# Mutating a nanobody against a Snodgrassella CerR family protein

The target was the CerR family C-terminal domain-containing protein from Snodgrassella.

Target sequence: MNEFKESERGDLTRRALIDAAIKVFARDGFHAASTRELANSANVNLALINYYFKGKQGLYLAAFEEITTQIKSEIVPVEDKIRLCLEKYDWSTLDKDGRKEILLPLLLEMANTFLKLLTSDKTKEWAQLIMREQQEPTAAFEYVFSTFIRPMLTQIIRLIKVLRNTDEEEAAMITFSVFGLLAVWRVVRTGILRRMNWTTIGEEELQKILPVVHRNIISVVFA

Starting nanobody, numbered sequentially rather than by an antibody scheme: QVQLQESGGGLVQAGGSLRLSCTTSGFIYLILAMSWFRQAPGEEREFVGRIFWYTGNTRYADSVKGRFTISRDNAKNTFYLQMNSLKTEDTAVYYCAADRPVFDPTYWGQGTQVTVSS

Structure prediction before any mutation:
Amino acid sequence: MNEFKESERGDLTRRALIDAAIKVFARDGFHAASTRELANSANVNLALINYYFKGKQGLYLAAFEEITTQIKSEIVPVEDKIRLCLEKYDWSTLDKDGRKEILLPLLLEMANTFLKLLTSDKTKEWAQLIMREQQEPTAAFEYVFSTFIRPMLTQIIRLIKVLRNTDEEEAAMITFSVFGLLAVWRVVRTGILRRMNWTTIGEEELQKILPVVHRNIISVVFA
Amino acid sequence: QVQLQESGGGLVQAGGSLRLSCTTSGFIYLILAMSWFRQAPGEEREFVGRIFWYTGNTRYADSVKGRFTISRDNAKNTFYLQMNSLKTEDTAVYYCAADRPVFDPTYWGQGTQVTVSS
């Protein structure tokens, strides 16, 4: 009885620290963020950072573990559909149109999932943290890469190899071009909102964006 | 929240023509094909024809080949079934369907009655 309540309280405190860490590290970066500010932002005792995470570095990694878990909850279902679909057919028996009819919708489903993640206000801090790690990689980047990025890229590259009947190097470069078409909606978000006179990118705006993004992806993949 | 709505059904004499429309409401962007099915009283639902979303390729049941044509108007989010040289055995409720990627359930319309009299 008491152990259940204490475990539940400990989980809430641990989560409060992680949630605060995501915001503070996104805003300030690892070096400028102080453990005092992290504890204050979470409204918890400073000592609990050492207790739960063994210091600031452990909390930083835990923030990336949490972000990766949440991104994977959205991505893995579509990634699994792609993997299972690629295993389902003997692709040598299908022509170019047959492959396109089956695989292109799955590629676009993954693109939609990424676009929703990239444009969401909830994921703003996640994008900031991951982009910092792209520029100056640490152990946190290795965790994100091995746990989420590499598996996801593997399936998309396999899909494009089959869809285009091409080699892995060309399929990888096409895949990176597709991600460029998606990432622009996060990277230059402020300029887009100003130019379009939008206050956010919600469902209404996505309904306008998605047809354009789909056409552009198709053009890039089959050019 | 995707809804499909058929229209254009009705009574027509054998040898005549009829054009069915299917209009989507809501946002459909993850589809493999748009299809027409039909169901006569006491029978199972039968495939009529399909247009693949990203290739524009069409396929038809043998019973309607050469008589029925599927087309779409992307600007209006509408696709059509043009039925020519109608026969009494074409009498059925016609359903519009959005076939979705592998492992996802199909969206169905409510159906429209086509009656071909001799």
């Amino acid at each position: 009885m008491n152990e259940f309540k204490e475990s539940e309280r400990g989980d809430l405190t641990r989560r409060a620290l992680i949630d605060a860490a995501i915001k503070v590290f996104a805003r300030d970066g690892f070096h400028a963020a102080s453990t005092r500010e992290l504890a204050n932002s979470a409204n918890v005792n400073l000592a609990l950072i050492n207790y739960y995470f063994k210091g600031k570095q452990g909390l930083y990694l835990a923030a990336f573990e949490e972000i990766t878990t949440q991104i994977k909850s959205e991505i893995v279902p579509v990634e699994d559909k792609i993997r299972l679909c690629l295993e389902k057919y003997d692709w040598s028996t299908l022509d170019k149109d047959g492959r396109k009819e089956i695989l292109l919708p799955l590629l676009l489903e993954m693109a939609n999932t990424f676009l929703k993640l990239l444009t969401s206000d909830k994921t703003k801090e996640w994008a900031q943290l991951i982009m910092r790690e792209q520029q100056e990689p640490t152990a946190a980047f290795e965790y994100v890469f091995s746990t989420f990025i590499r598996p996801m890229l593997t399936q998309i590259i396999r899909l494009i190899k089959v869809l285009r009947n091409t080699d892995e190097e060309e399929a990888a470069m096409i895949t990176f071009s597709v991600f460029g078409l998606l990432a622009v909606w996060r990277v230059v978000r402020t300029g887009i909102l100003r130019r379009m006179n939008w206050t956010t990118i919600g469902e209404e705006e996505l309904q306008k964006i998605l047809p354009v993004v789909h056409r552009n992806i198709i053009s890039v993949v089959f050019a | 929240q995707v809804q499909l709505q058929e229209s254009g059904g009705g009574l027509v004499q054998a040898g005549g023509s009829l054009r069915l429309s299917c209009t989507t409401s809501g946002f459909i962007y993850l589809i493999l094909a748009m299809s027409w099915f039909r169901q006569a009283p006491g029978e199972e639902r039968e495939f009529v024809g399909r247009i693949f979303w990203y290739t524009g390729n069409t396929r038809y049941a043998d019973s309607v080949k050469g008589r029925f044509t599927i087309s779409r108007d992307n600007a209006k989010n509408t696709f059509y079934l043009q039925m020519n040289s109608l026969k009494t055995e074409d009498t059925a409720v016609y359903y519009c369907a959005a076939d979705r990627p592998v492992f996802d359930p199909t969206y169905w319309g409510q159906g429209t009655q086509v009656t071909v009299s001799s």

Every structure and binding effect described here was predicted by computation, not measured.

## 1. F to M at position 52

Relative to the starting nanobody, F to M at position 52 weakened the predicted interaction. In the binder's CDR2 loop, F52 had rested against target E101. The methionine variant could not be placed reliably, so its contacts were unknown. The starting design remained the template, the best design so far and the basis for the next variant.

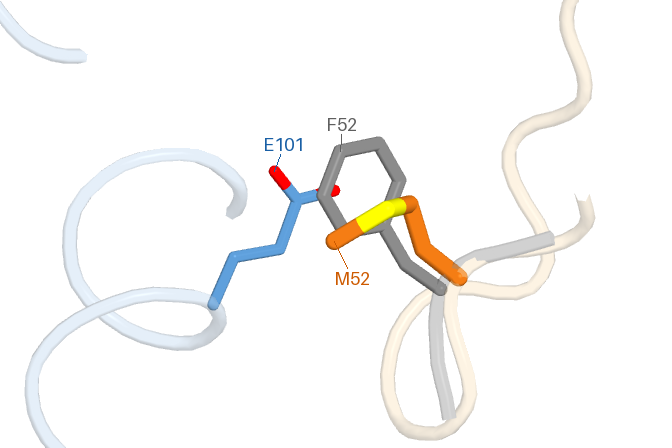
F to M at position 52 beside target E101, with the old side chain gray, the new one orange and the target residue blue. Each close-up shows one of several predicted models, with close polar atoms joined by dashes; some don't hold up in repeat predictions, and the text doesn't count them.

## 2. N to R at position 57

Following N to R at position 57, the target was predicted to be bound better than by the template. In CDR2, N57 had hydrogen-bonded to target D97 and E101. Arginine lay against D97 and formed salt bridges with target D95 and E101, so its length and positive charge probably suited this acidic patch. This variant became the template.

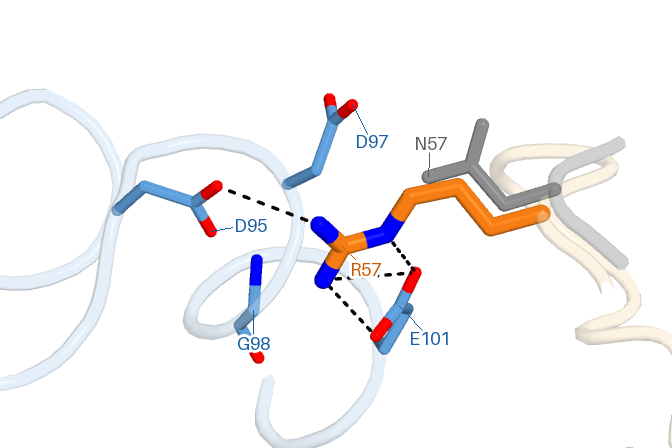
N to R at position 57, with target D95, D97, G98 and E101.

## 3. T to R at position 55

In the variant with T to R at position 55, predicted recognition of the target was far poorer. T55 in CDR2 had nestled against target D97, K100 and E101, hydrogen-bonding to the last. Arginine yielded no trustworthy model of the complex. It may have been too bulky, or repelled by K100, and T55 stayed.

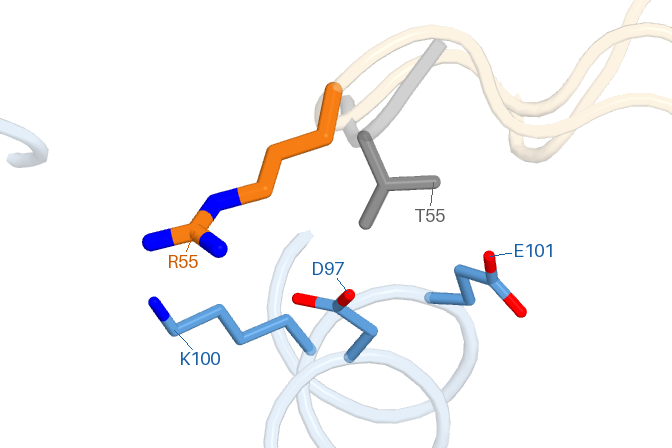
T to R at position 55, with target D97, K100 and E101.

## 4. L to P at position 30

Compared with the template, L to P at position 30 made the modelled interaction much stronger. L30 in CDR1 had touched L108 and E109 on a target helix. Proline kept both and added target P105. Nearby, binder F27 gained contact with target P211, and the backbone of binder Y29 hydrogen-bonded to target N112. Proline restricts backbone motion and may have held the loop in a favorable shape. The mutation was carried forward.

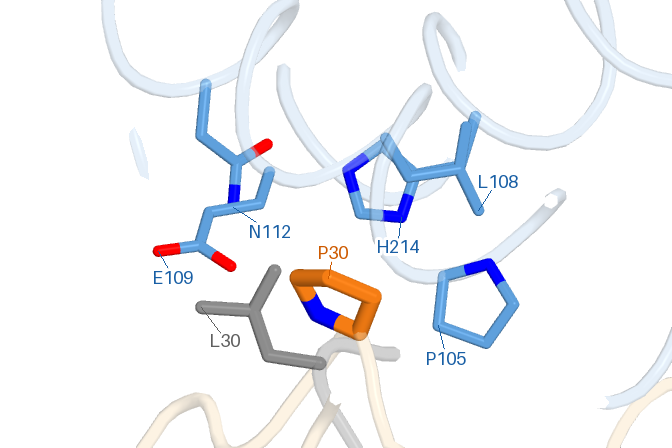
L to P at position 30, with target P105, L108, E109, N112 and H214.

## 5. F to K at position 52

After F to K at position 52, computed binding was worse than the template's. Lysine touched target E101, as phenylalanine had, but formed no salt bridge despite the opposite charges. Binder L32 gained contact with target P105. A flexible chain seemed a poor substitute for the flat ring, and F52 was retained.

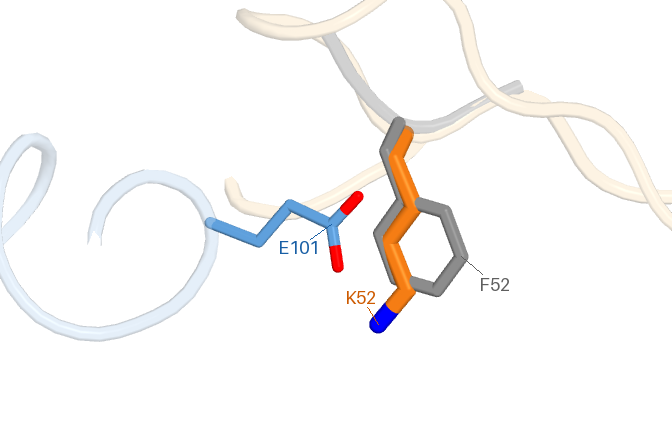
F to K at position 52, with target E101.

## 6. F to M at position 103

The variant with F to M at position 103 was predicted to recognize the target less well. F103 in CDR3 had covered K81, L84 and C85 on a target helix, whereas methionine reached only K81. Both side chains are hydrophobic, which suggested that the ring's breadth mattered. The template was unchanged.

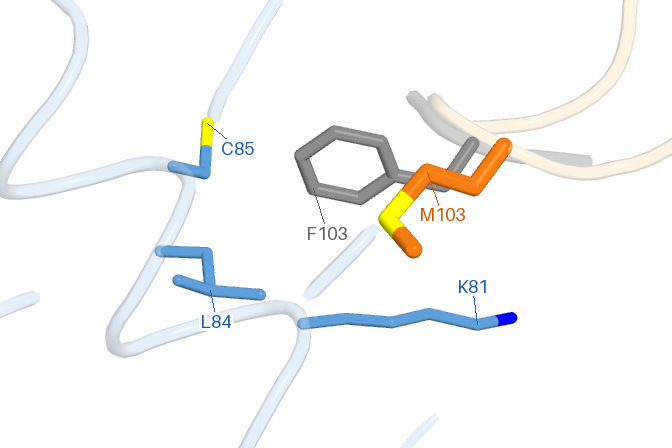
F to M at position 103, with target K81, L84 and C85.

## 7. V to N at position 102

Relative to the template, V to N at position 102 weakened the computed interaction. V102 in CDR3 had sat against target C85, but the polar asparagine only grazed K81 and C85. Its binder neighbor F103 also lost contact with target K81, L84 and C85. Valine, which may have helped position that ring, was kept.

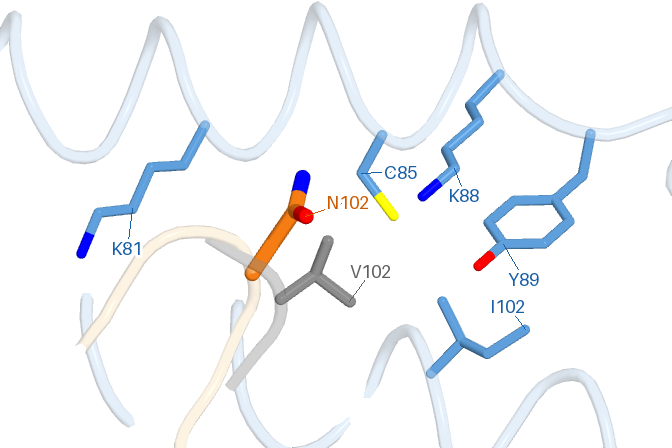
V to N at position 102, with target K81, C85, K88, Y89 and I102.

## 8. F to H at position 27

Following F to H at position 27, the target was expected to be bound about as well as by the template. F27 in CDR1 had touched target L210, P211 and H214, while histidine kept only L210. The lost contacts apparently contributed little. With no clear gain, the template retained F27.

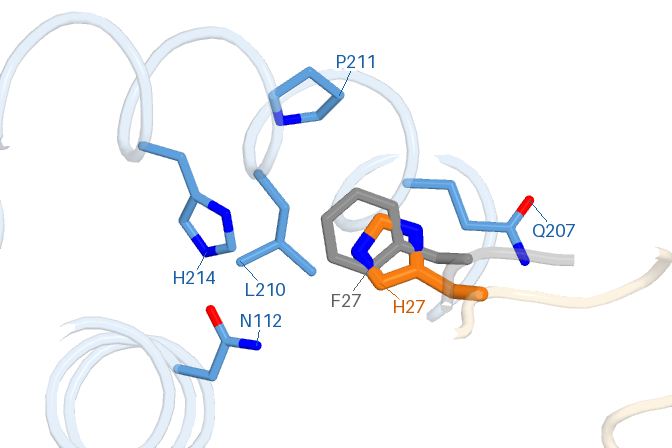
F to H at position 27, with target N112, Q207, L210, P211 and H214.

## 9. F to V at position 52

With F to V at position 52, modelled recognition was much poorer. No dependable binding arrangement emerged, leaving no contacts to explain the drop. Short, branched valine may have been unable to fill the ring's space beside target E101. The mutation was dropped.

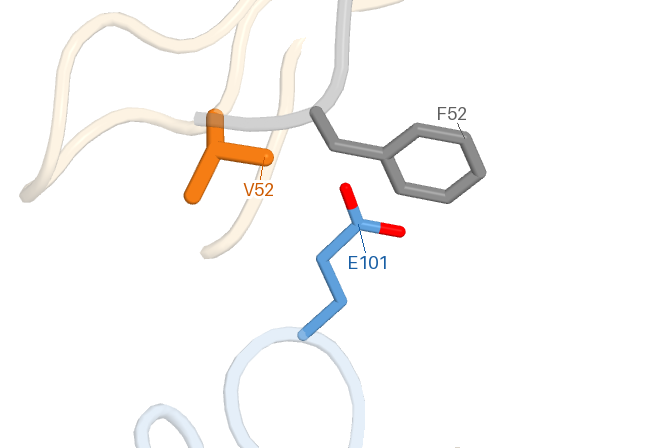
F to V at position 52, with target E101.

## 10. P to E at position 30

Against the template, P to E at position 30 made the predicted interaction far weaker. Glutamate exchanged proline's contacts with target P105, L108 and E109 for a hydrogen bond to N112. Binder Y29 gained contact with target H214 but lost its backbone bond to N112, and binder F103 lost target C85. A looser loop and a negative charge near E109 were plausible causes. P30 stayed.

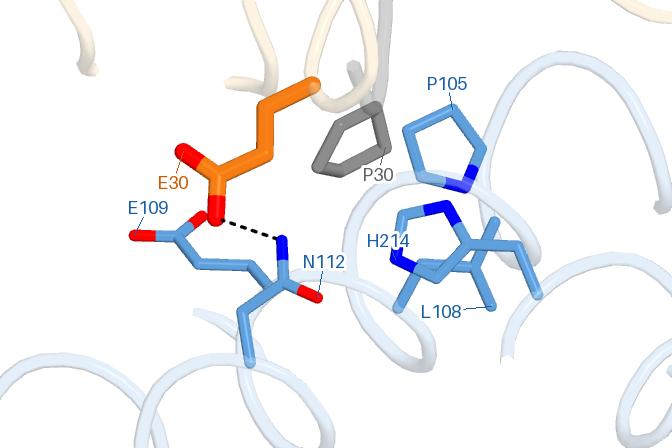
P to E at position 30, with target P105, L108, E109, N112 and H214.

## 11. Y to L at position 54

After Y to L at position 54, the target was predicted to be bound far worse than by the template. Y54 in CDR2 had lain across a hydrophobic patch formed by target L104, P105, L108 and I218. The leucine variant's placement was uncertain, but the result suggested that a smaller hydrophobic group could not replace the aromatic ring. Y54 was retained.

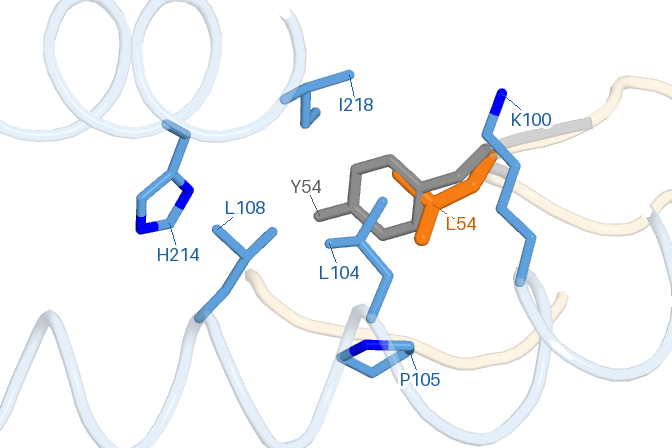
Y to L at position 54, with target K100, L104, P105, L108, H214 and I218.

## 12. L to A at position 32

In the variant with L to A at position 32, predicted recognition was better. L32 in CDR1 had only brushed target E101 and P105. Alanine settled against P105, and binder F103 gained contact with target K88. Removing bulk may have let the loops seat more closely. This variant became the template.

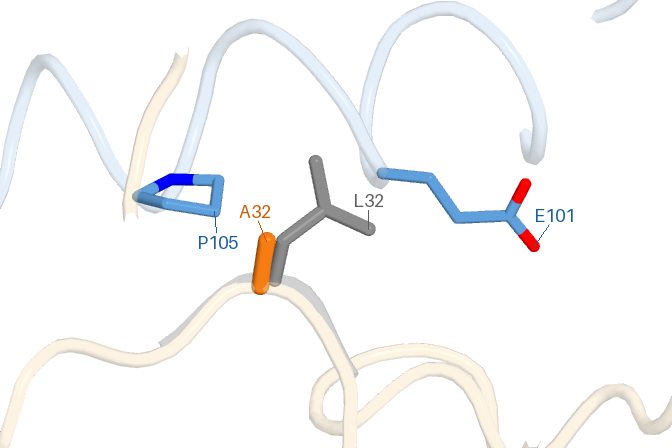
L to A at position 32, with target E101 and P105.

## 13. F to P at position 103

Relative to the new template, F to P at position 103 greatly weakened the modelled interaction. Phenylalanine had spanned target K81, L84, C85 and K88. Proline met only K81, and binder V102 came away from target C85. Proline lacked the aromatic ring's reach and may also have distorted CDR3, so F103 stayed.

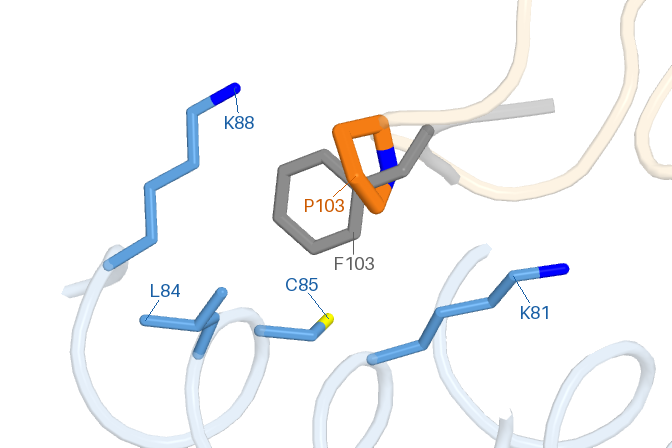
F to P at position 103, with target K81, L84, C85 and K88.

## 14. P to M at position 101

Following P to M at position 101, computed binding was worse than the template's. P101 in CDR3 had touched target P105 and L106, while methionine kept only L106. Binder V102 shifted from target C85 to I102, and binder F103 lost target K81 and L84. Proline, which probably helped organize this loop, was kept.

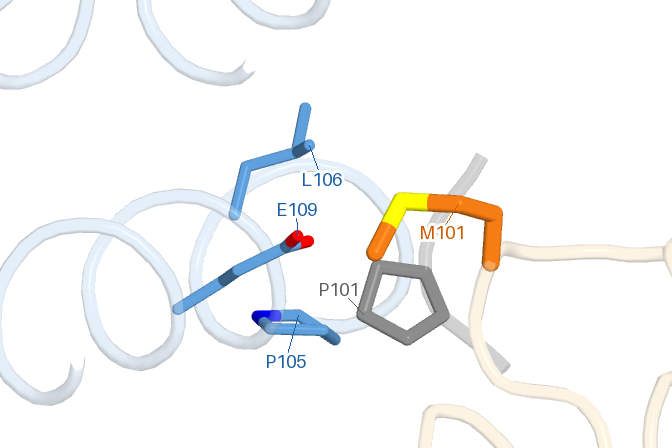
P to M at position 101, with target P105, L106 and E109.

## 15. F to V at position 52, with A32 present

With F to V at position 52 on the template carrying A32, predicted recognition was again far poorer. Valine touched target E101 as phenylalanine had, and binder R50 gained a salt bridge to that glutamate. However, binder T55 lost both its hydrogen bond and its close contact with E101. The new charge pair apparently could not offset the missing ring and the disturbance to T55, and the mutation was dropped.

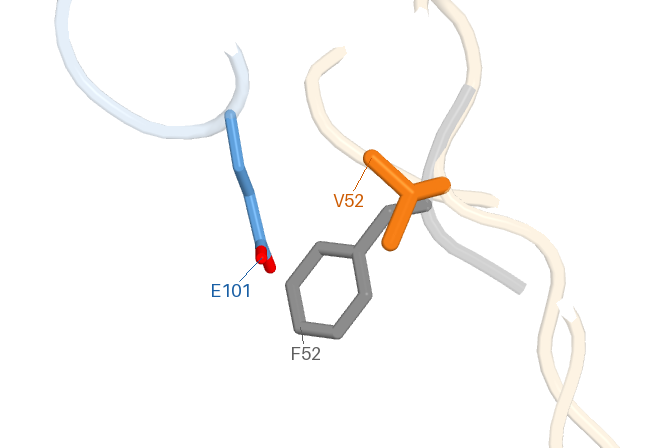
F to V at position 52, with target E101.

## The final design

The best design combined N to R at position 57, L to P at position 30 and L to A at position 32. It was predicted to bind far better than the starting nanobody, and its interface was modelled with confidence.

Final sequence: QVQLQESGGGLVQAGGSLRLSCTTSGFIYPIAAMSWFRQAPGEEREFVGRIFWYTGRTRYADSVKGRFTISRDNAKNTFYLQMNSLKTEDTAVYYCAADRPVFDPTYWGQGTQVTVSS

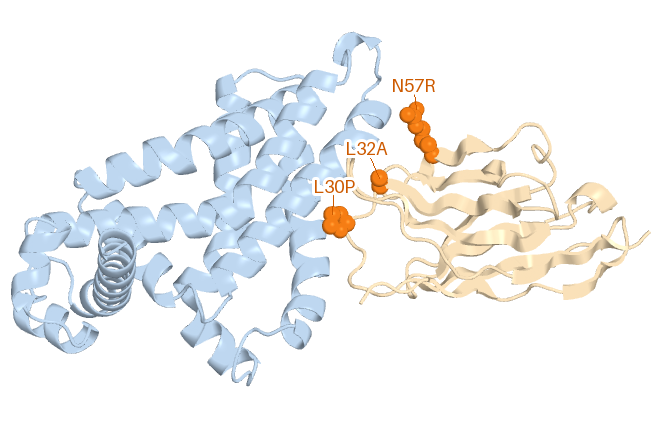
The whole final complex, with the target pale blue, the binder pale orange and side chains that differ from the start shown as orange spheres.

## What this target wants from a binder

In CDR2, the predictions favored a long, positive R57 facing target D95 and E101, with a small, hydrogen-bonding T55 nearby. They also favored aromatic rings, with F52 against target E101 and Y54 on the hydrophobic patch around target L104 and L108.

In CDR1, they favored compact residues, a rigid P30 and a small A32, both against target P105. Binder position 27 was more forgiving and accepted histidine. In CDR3, they favored the nonpolar run of P101, V102 and F103, which laid an aromatic ring along the target helix from K81 to K88.

The predictions argued against replacing the binder's aromatic rings at 52, 54 and 103, giving up the prolines at 30 and 101, or putting polar asparagine at 102. Positive charge was not a general remedy near the target's acidic patch: it improved predicted binding at binder position 57 but reduced it at 52 and 55.